Q: The target is UPF0412 protein YaaI from Escherichia coli O9:H4, and the binder is an 87-residue minibinder.

Target sequence: NDHKILGVIAMPRNETNDLALKLPVCRIVKRIQLSADHGDLQLSGASVYFKAARSASQSLNIPSEIKEGQTTDWININSDNDNKRCVSKITFSGHTVNSSDMATLKIIGDD

Starting design: DPMFEKVMKKLRKEIRKKLRAIGASEERIERVLRAVERAVGLLPLGEGIEPQPVAVNDIPQVNITIKPDGSVDVDVELTPNAAAILQ

In silico complex, binder last:
């Protein structure tokens, strides 16, 4: 199976915009899944950024809430037929609820 | 898990070093360490050699690399917001 964890974000209780996970080595990723742990996540937006691409970013259609222990359905990034764009950063806006401190957002990629 | 402890030992050392250097309180350092520890517990440590990033809002982004020989490299980057918050 080609599913790989792209990284993890610790998300605070205060609403935060453009919380960034920078990928030290960019990756060609067709779609992602999101998983919540240590609390529920309320998300207000997400964007993916590409290395050295004319179109530098793309908004993602994400669910507004992920309950602790849940993994989302696949969220498409780009068709890969003519798009060899390499993802260098993914940002999220949101916050955690039902956590005493910070919750974790795990980003799973399909490449 | 021996790999988790190996990674966390290195991460705690680097995070403390860098946050103390910019004047972070011990309370804030401990919050960052807890957040990083929770996040690292979700990583498949020991699989692949590519860096595994962890981001903590307004604090460091860490990158964890497990080399083929089993040795661990960690890289801790401070965000500009971490410096501003501590002033």
């Amino acid at each position: 199976n080609d599913h790989k964890i792209l990284g993890v974000i610790a998300m605070p209780r205060n609403e935060t915009n453009d919380l960034a996970l920078k990928l030290p080595v960019c990756r060609i990723v067709k779609r992602i899944q999101l998983s919540a742990d240590h609390g529920d996540l309320q998300l207000s937006g997400a964007s993916v950024y590409f290395k050295a691409a004319r179109s530098a970013s793309q908004s993602l259609n994400i669910p507004s809430e992920i309950k602790e222990g849940q993994t989302t359905d696949w969220i498409n990034i780009n068709s890969d037929n003519d798009n060899k764009r390499c993802v260098s950063k993914i940002t999220f806006s949101g916050h955690t609820v039902n956590s005493s401190d910070m919750a974790t957002l795990k980003i799973i990629g399909d490449d | 898990d021996p790999m988790f402890e190996k990674v966390m030992k290195k991460l705690r050392k680097e995070i403390r070093k860098k946050l103390r250097a910019i004047g972070a309180s011990e309370e804030r350092i401990e919050r960052v360490l807890r957040a990083v520890e929770r996040a690292v517990g979700l990583l498949p440590l020991g699989e692949g050699i590519e860096p595994q990033p962890v981001a903590v809002n307004d604090i460091p982004q860490v990158n964890i690399t497990i080399k083929p020989d089993g040795s661990v490299d960690v890289d801790v980057e401070l965000t500009p917001n971490a410096a501003a918050i501590l002033q």

How does this design sit on the target?

A: Every structure and binding outcome here comes from computation, not measurement. The binder's first strand pairs with a target strand, with backbone hydrogen bonds from binder P53 and A55 to target V8 and A10. Its second helix lies across target V8, H38 and T104. Three salt bridges join binder R34, E50 and E77 to target D101, R27 and K22, respectively.

Q: Each step changes the parent, meaning the best binder so far. What does N57T do?

A: It is expected to make no real difference, so the parent stays. The loop asparagine rests against target P12 and L19, whereas threonine only grazes L19. Those asparagine contacts appear to contribute little.

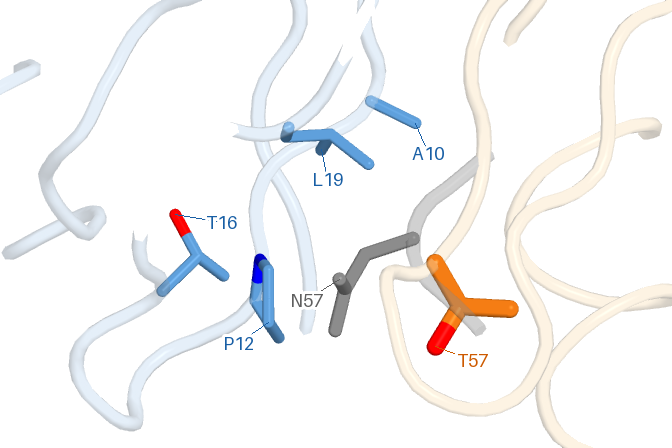
N57T near target A10, P12 and L19, with the old side chain gray, the new one orange and target residues blue. Throughout, dashed lines are the polar contacts of just the one model drawn; only those that persist from model to model count as bonds in the text.

Q: What about E77I, in the third strand?

A: That is expected to hurt badly. Isoleucine cannot replace the glutamate's salt bridge to target K22, which may be the reason. The variant has no reliable predicted placement, so its contacts are unknown.

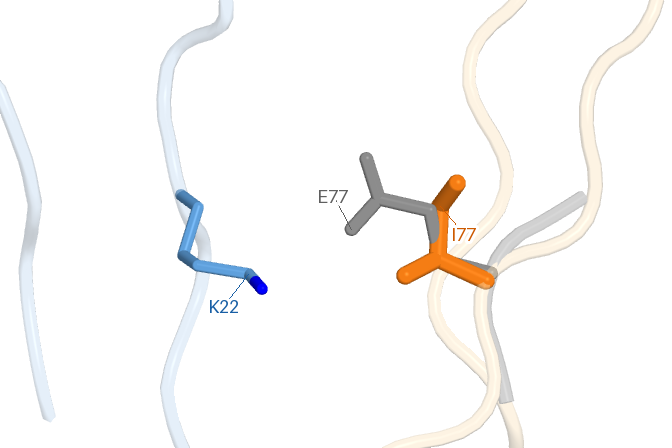
E77I beside target K22, with the variant laid onto the parent's pose.

Q: And R38F+A39I, in the second helix?

A: Together they are expected to hurt. Phenylalanine touches target H38, M102 and T104 but lacks arginine's hydrogen bond to the M102 backbone. Isoleucine reaches beyond target V8 to A10 and T104, while binder L42 loses its packing. The added bulk may displace the helix, though neither change can be blamed alone.

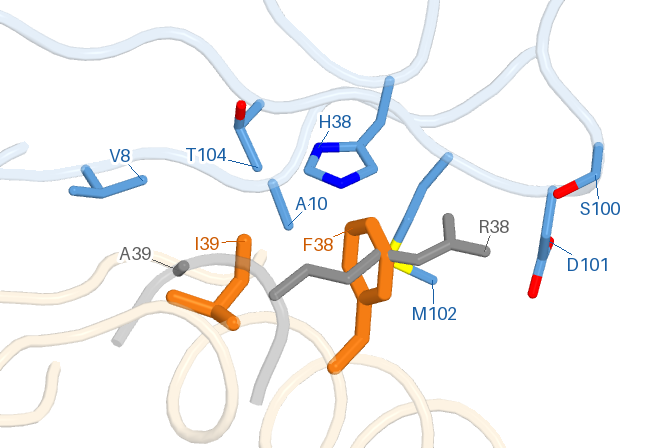
R38F+A39I with target V8, A10, H38, M102 and T104.

Q: How does R38Y+E50P fare?

A: This pair is expected to hurt a great deal. Tyrosine stays against target H38 without the hydrogen bond to M102, and the loop proline gives up the salt bridge to target R27. Binder P53 also loses its backbone bond to target V8, suggesting disturbed strand pairing.

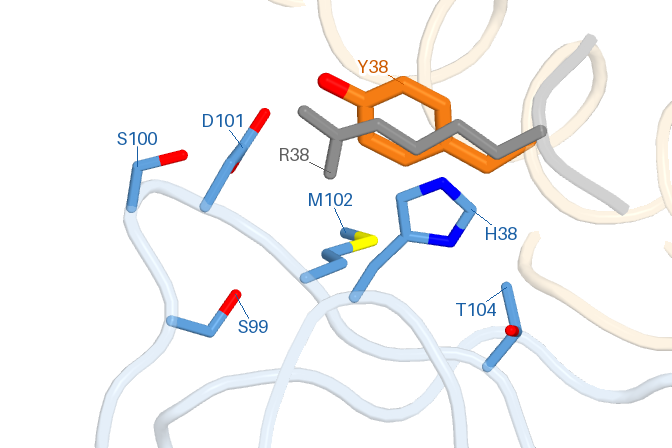
R38Y with target H38, D101, M102 and T104.

Q: What happens with A55V+N57Y?

A: The combination is expected to help and becomes the parent. Valine keeps the strand's backbone bonds, though contact with target L21 goes. Tyrosine retains target P12 and L19, adds I9 and A20, and makes hydrogen bonds to the backbones of A10 and A20. Longer strand pairing and the ring's broad surface plausibly outweigh a few losses elsewhere, but neither change is tested alone.

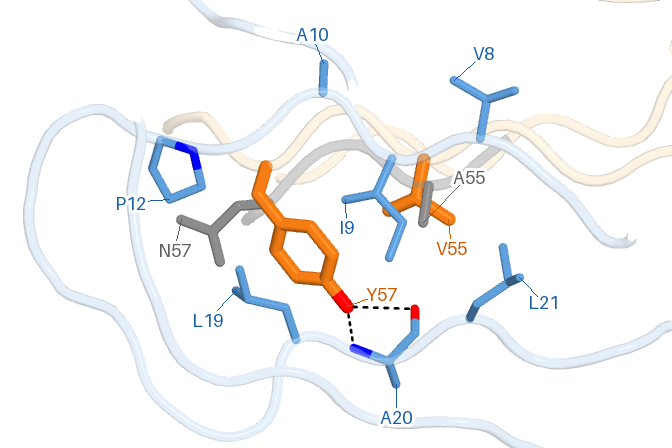
A55V+N57Y among target V8, I9, A10, P12, L19, A20 and L21.

Q: What does R38N do to that parent?

A: It is expected to help, and it is carried forward. The helix arginine touches target H38 and, in this parent, forms a salt bridge with target D101. Asparagine keeps only the H38 contact. The contacts do not explain the gain, although a compact side chain may be easier to accommodate.

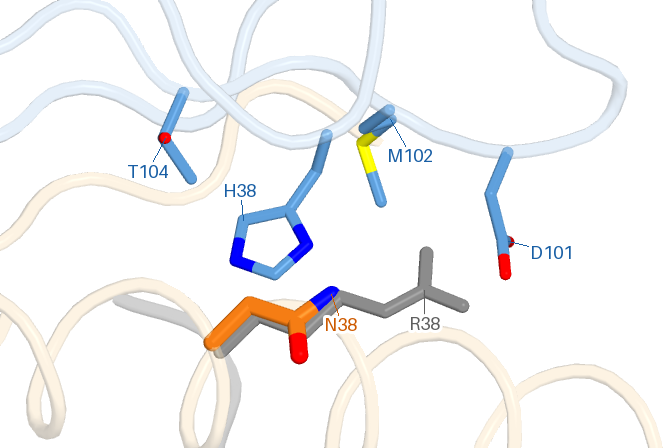
R38N near target H38 and D101.

Q: How about P44F, in the loop after that helix?

A: It is expected to hurt severely. Proline rests on target I5, while phenylalanine finds no lasting partner, and binder Y57 loses its contact with target I9 and its hydrogen bond to A20. Proline's rigidity may hold the loop in a useful shape.

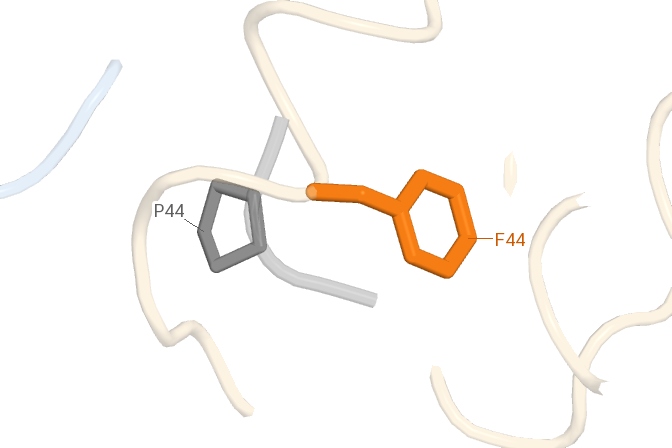
P44F, with the old binder laid onto the new pose.

Q: And its neighbor, L43F?

A: This change is expected to hurt. The ring adds target I5 and G7 to leucine's contact with V8, but binder P44 comes off I5. The larger side chain may gain surface at its neighbor's expense.

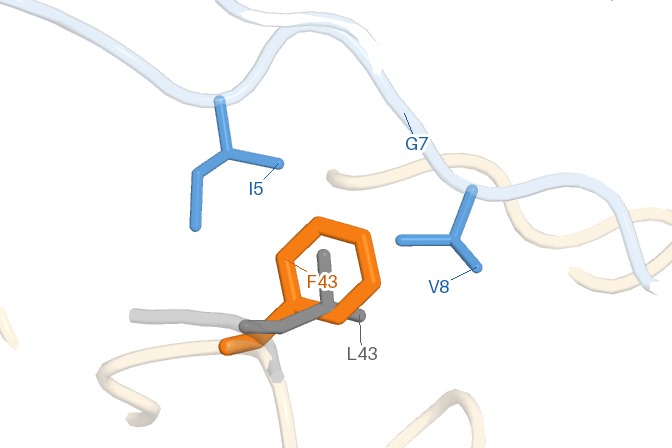
L43F with target I5, G7 and V8.

Q: What comes of R31A+V56M?

A: The two are expected to hurt. Binder R31, in the second helix, only brushes target D101 and M102, and alanine still brushes M102. In the first strand, valine sits against target A10 and M102, whereas methionine scarcely reaches A10. That lost packing is a plausible cause, though the changes are not separated.

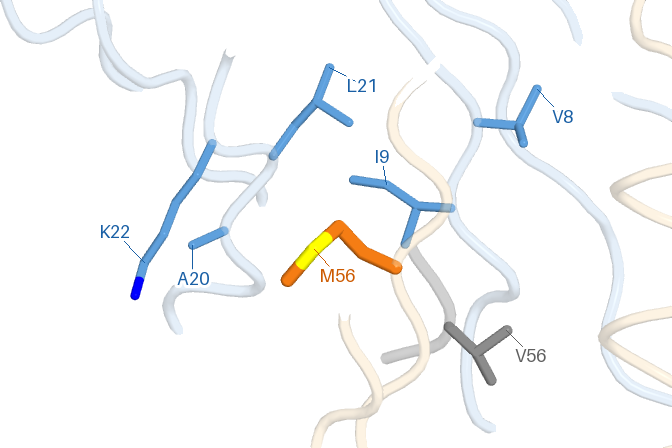
V56M with target V8, I9, A20, L21 and K22, the old binder laid onto the new pose.

Q: What about A39L?

A: Leucine here is expected to hurt greatly. Alanine touches only target V8, while leucine also reaches I9, A10 and T104, and binder L42 loses target D37. As with the earlier isoleucine, more contact accompanies a poorer result, suggesting little room beneath the helix.

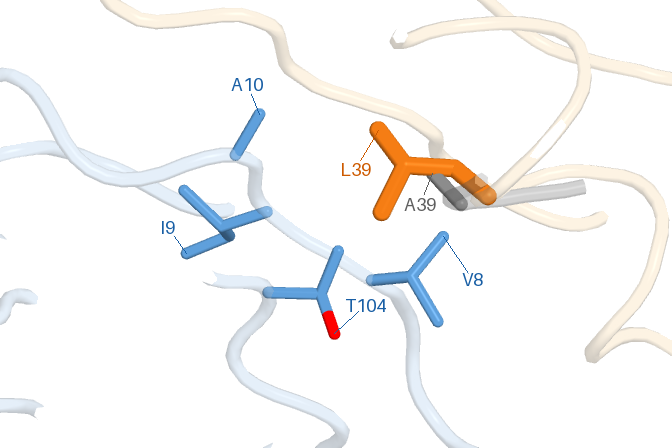
A39L against target V8, I9, A10 and T104.

Q: And R31P?

A: It is expected to hurt. A faint contact with target D101 disappears and one with M102 remains, which explains little. Proline lacks the backbone NH used in helical hydrogen bonds, so the cost may lie in the binder's own fold.

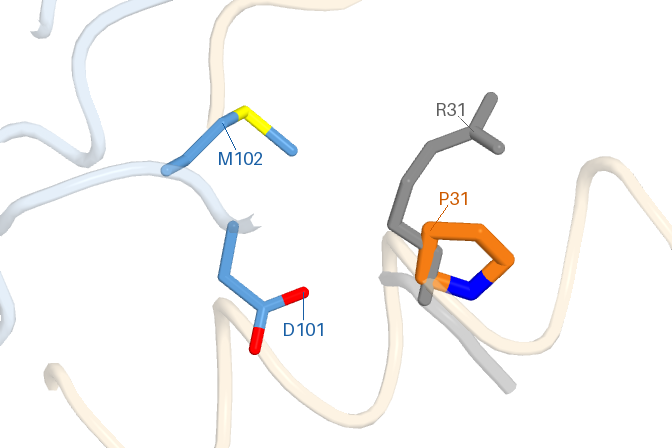
R31P near target D101 and M102.

Q: What does Q52V do, in the first strand?

A: This step is expected to help, giving a new parent. Glutamine skims target I5, and valine skims both I5 and G7, while binder L43 shifts from target V8 to I5. With so little direct contact, the benefit may come from valine's preference for strand geometry.

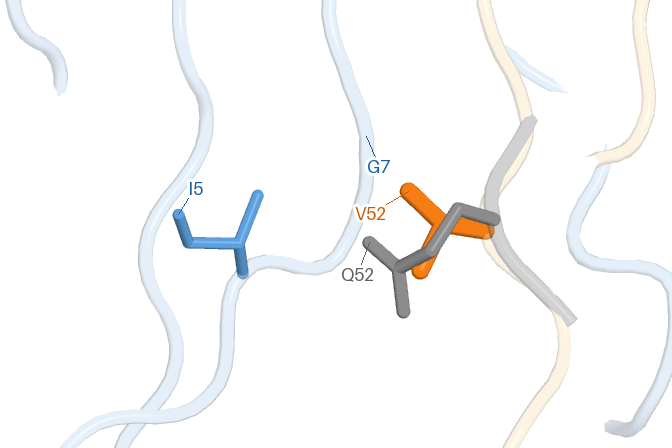
Q52V beside target I5 and G7.

Q: How does V56L compare with that parent?

A: It is expected to hurt substantially. Leucine keeps target A10 but loses M102, which the earlier methionine also loses. The site seems to suit valine's short, beta-branched shape, and being hydrophobic is apparently not enough.

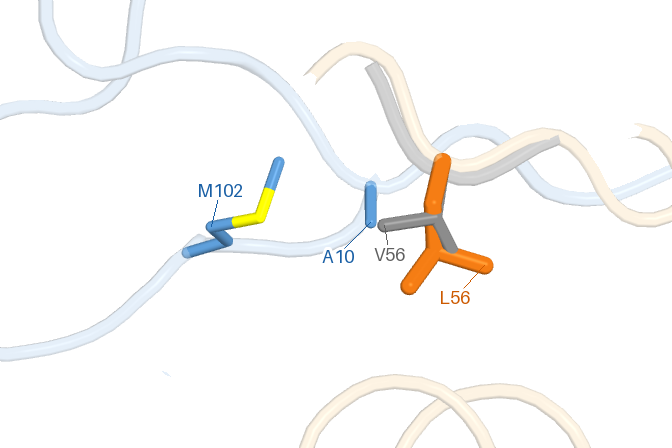
V56L with target A10 and M102.

Q: What about P44D+Y57D?

A: These loop changes are expected to hurt. Binder D44 loses proline's contact with target I5. Binder D57 lacks tyrosine's backbone bond to target A10 and only grazes P12 and L19. Charged groups probably suit these nonpolar patches poorly, and new salt bridges elsewhere do not rescue the design.

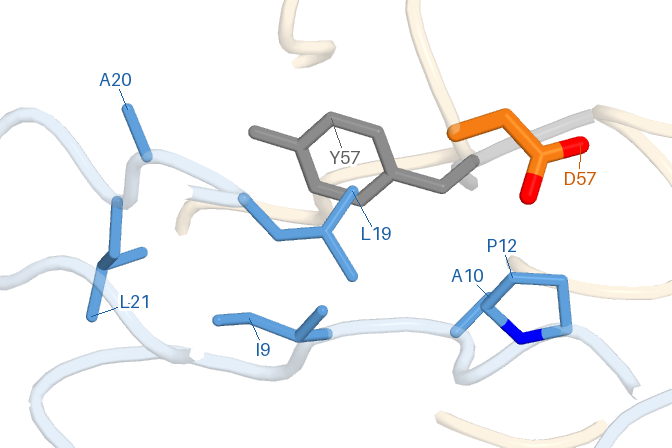
Y57D near target A10, P12 and L19.

Q: And N38R+D75S?

A: That pairing is expected to hurt. Arginine keeps target H38 and regains its salt bridge to D101, while binder position 75, in the third strand, has no stable target contact either way. The result agrees with the earlier preference for asparagine, although serine could contribute.

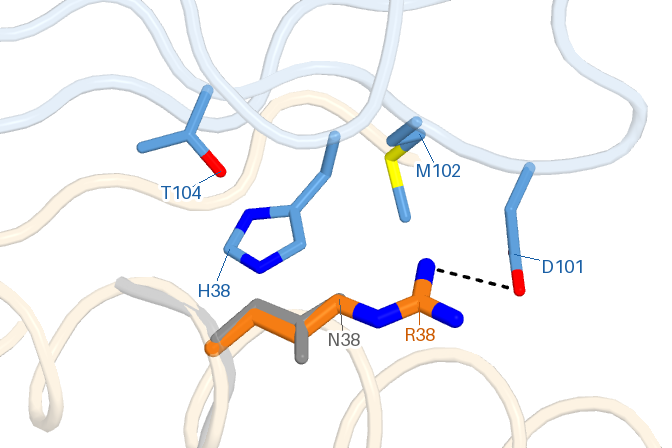
N38R with target H38 and D101.

Q: What happens with R34V+P51M?

A: The double change is expected to hurt. Valine in the helix gives up arginine's packing and salt bridge with target D101. Methionine in the loop touches target P24 as proline does, but binder T65 loses its contact there. Either the missing charge pair or a looser loop could be responsible.

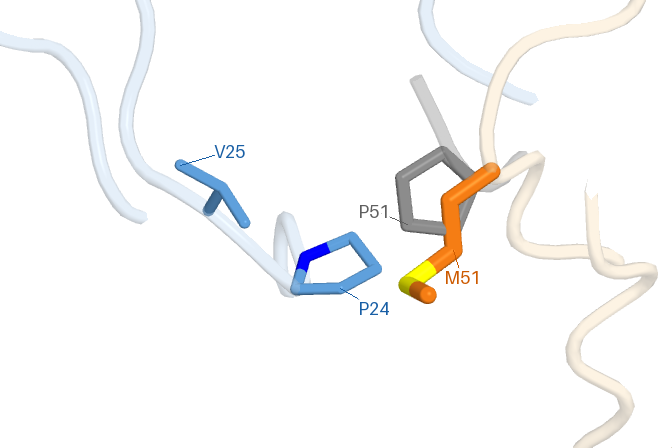
P51M beside target P24 and V25.

Q: How about A39L+L43M?

A: They are expected to hurt heavily. Binder L39 again spreads from target V8 onto I9, A10 and T104, and position 43 trades target I5 for V8. Since A39L alone does similar damage in an earlier parent, crowding there is the likelier cause.

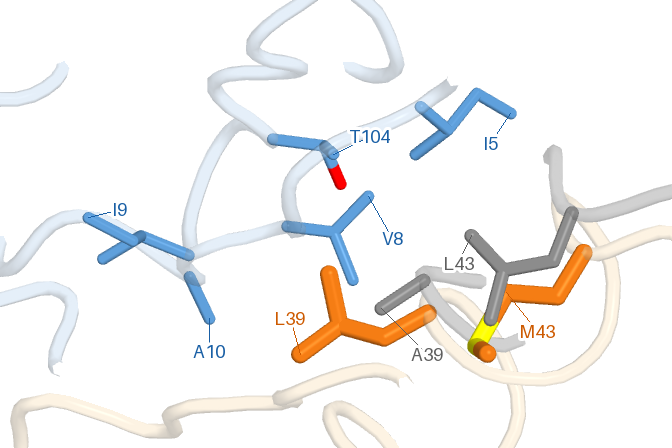
A39L+L43M with target I5, V8, I9, A10 and T104.

Q: And L42T+E47H?

A: The expected effect is about neutral, and the parent stays. Threonine in the helix exchanges leucine's packing on target D37 and T104 for a backbone hydrogen bond to target K106. Binder loop position 47 has no persistent target contact before or after. The gains and losses may simply cancel.

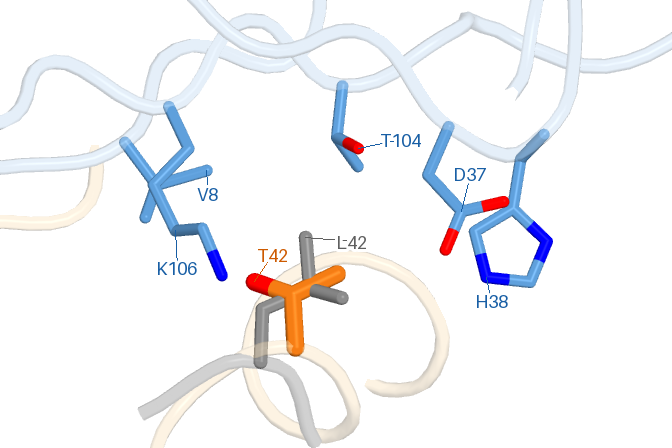
L42T near target D37, T104 and K106.

Q: Which design comes out best overall?

A: The one carrying R38N+Q52V+A55V+N57Y. It is predicted to bind far better than the start, and its interface is modelled with confidence.

Final design: DPMFEKVMKKLRKEIRKKLRAIGASEERIERVLRAVENAVGLLPLGEGIEPVPVVVYDIPQVNITIKPDGSVDVDVELTPNAAAILQ

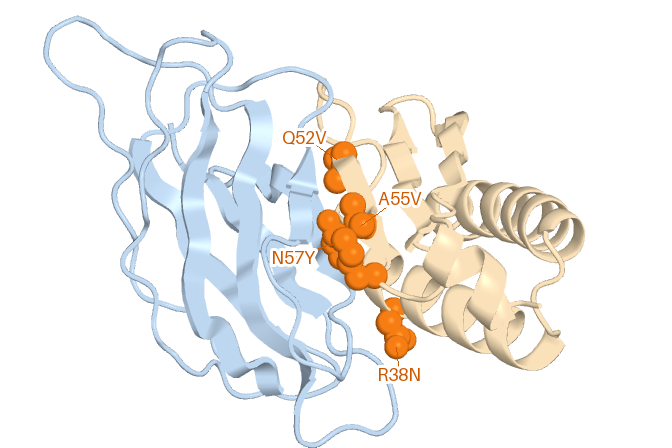
The whole final complex, with the target pale blue, the binder pale orange and side chains that differ from the start as orange spheres.

Q: What does this target want from a binder?

A: The predictions favor a strand that pairs with target V8 and A10 through the backbones of binder P53, V55 and Y57. Along it, they prefer valine at 52 and 56, with V56 fitting against target A10 and M102. Binder V55 and Y57 are favored as a pair, placing an aromatic ring by target P12 and L19.

On the binder's helix, they favor a small A39 over target V8, a compact, polar N38 beside target H38, and probably a positive R34 facing target D101. Binder L42 appears more tolerant. In the following loop, they favor keeping binder L43 and P44 against target I5. Binder E77 also looks worth keeping, although its starting salt bridge is not among the final contacts.

They disfavor extra bulk at binder positions 39, 43 and 56, proline at 31 within the helix, and aspartates together at 44 and 57. Several poorer variants gain local contacts, so a larger side chain is best judged by whether its neighbors and the strand pairing stay in place.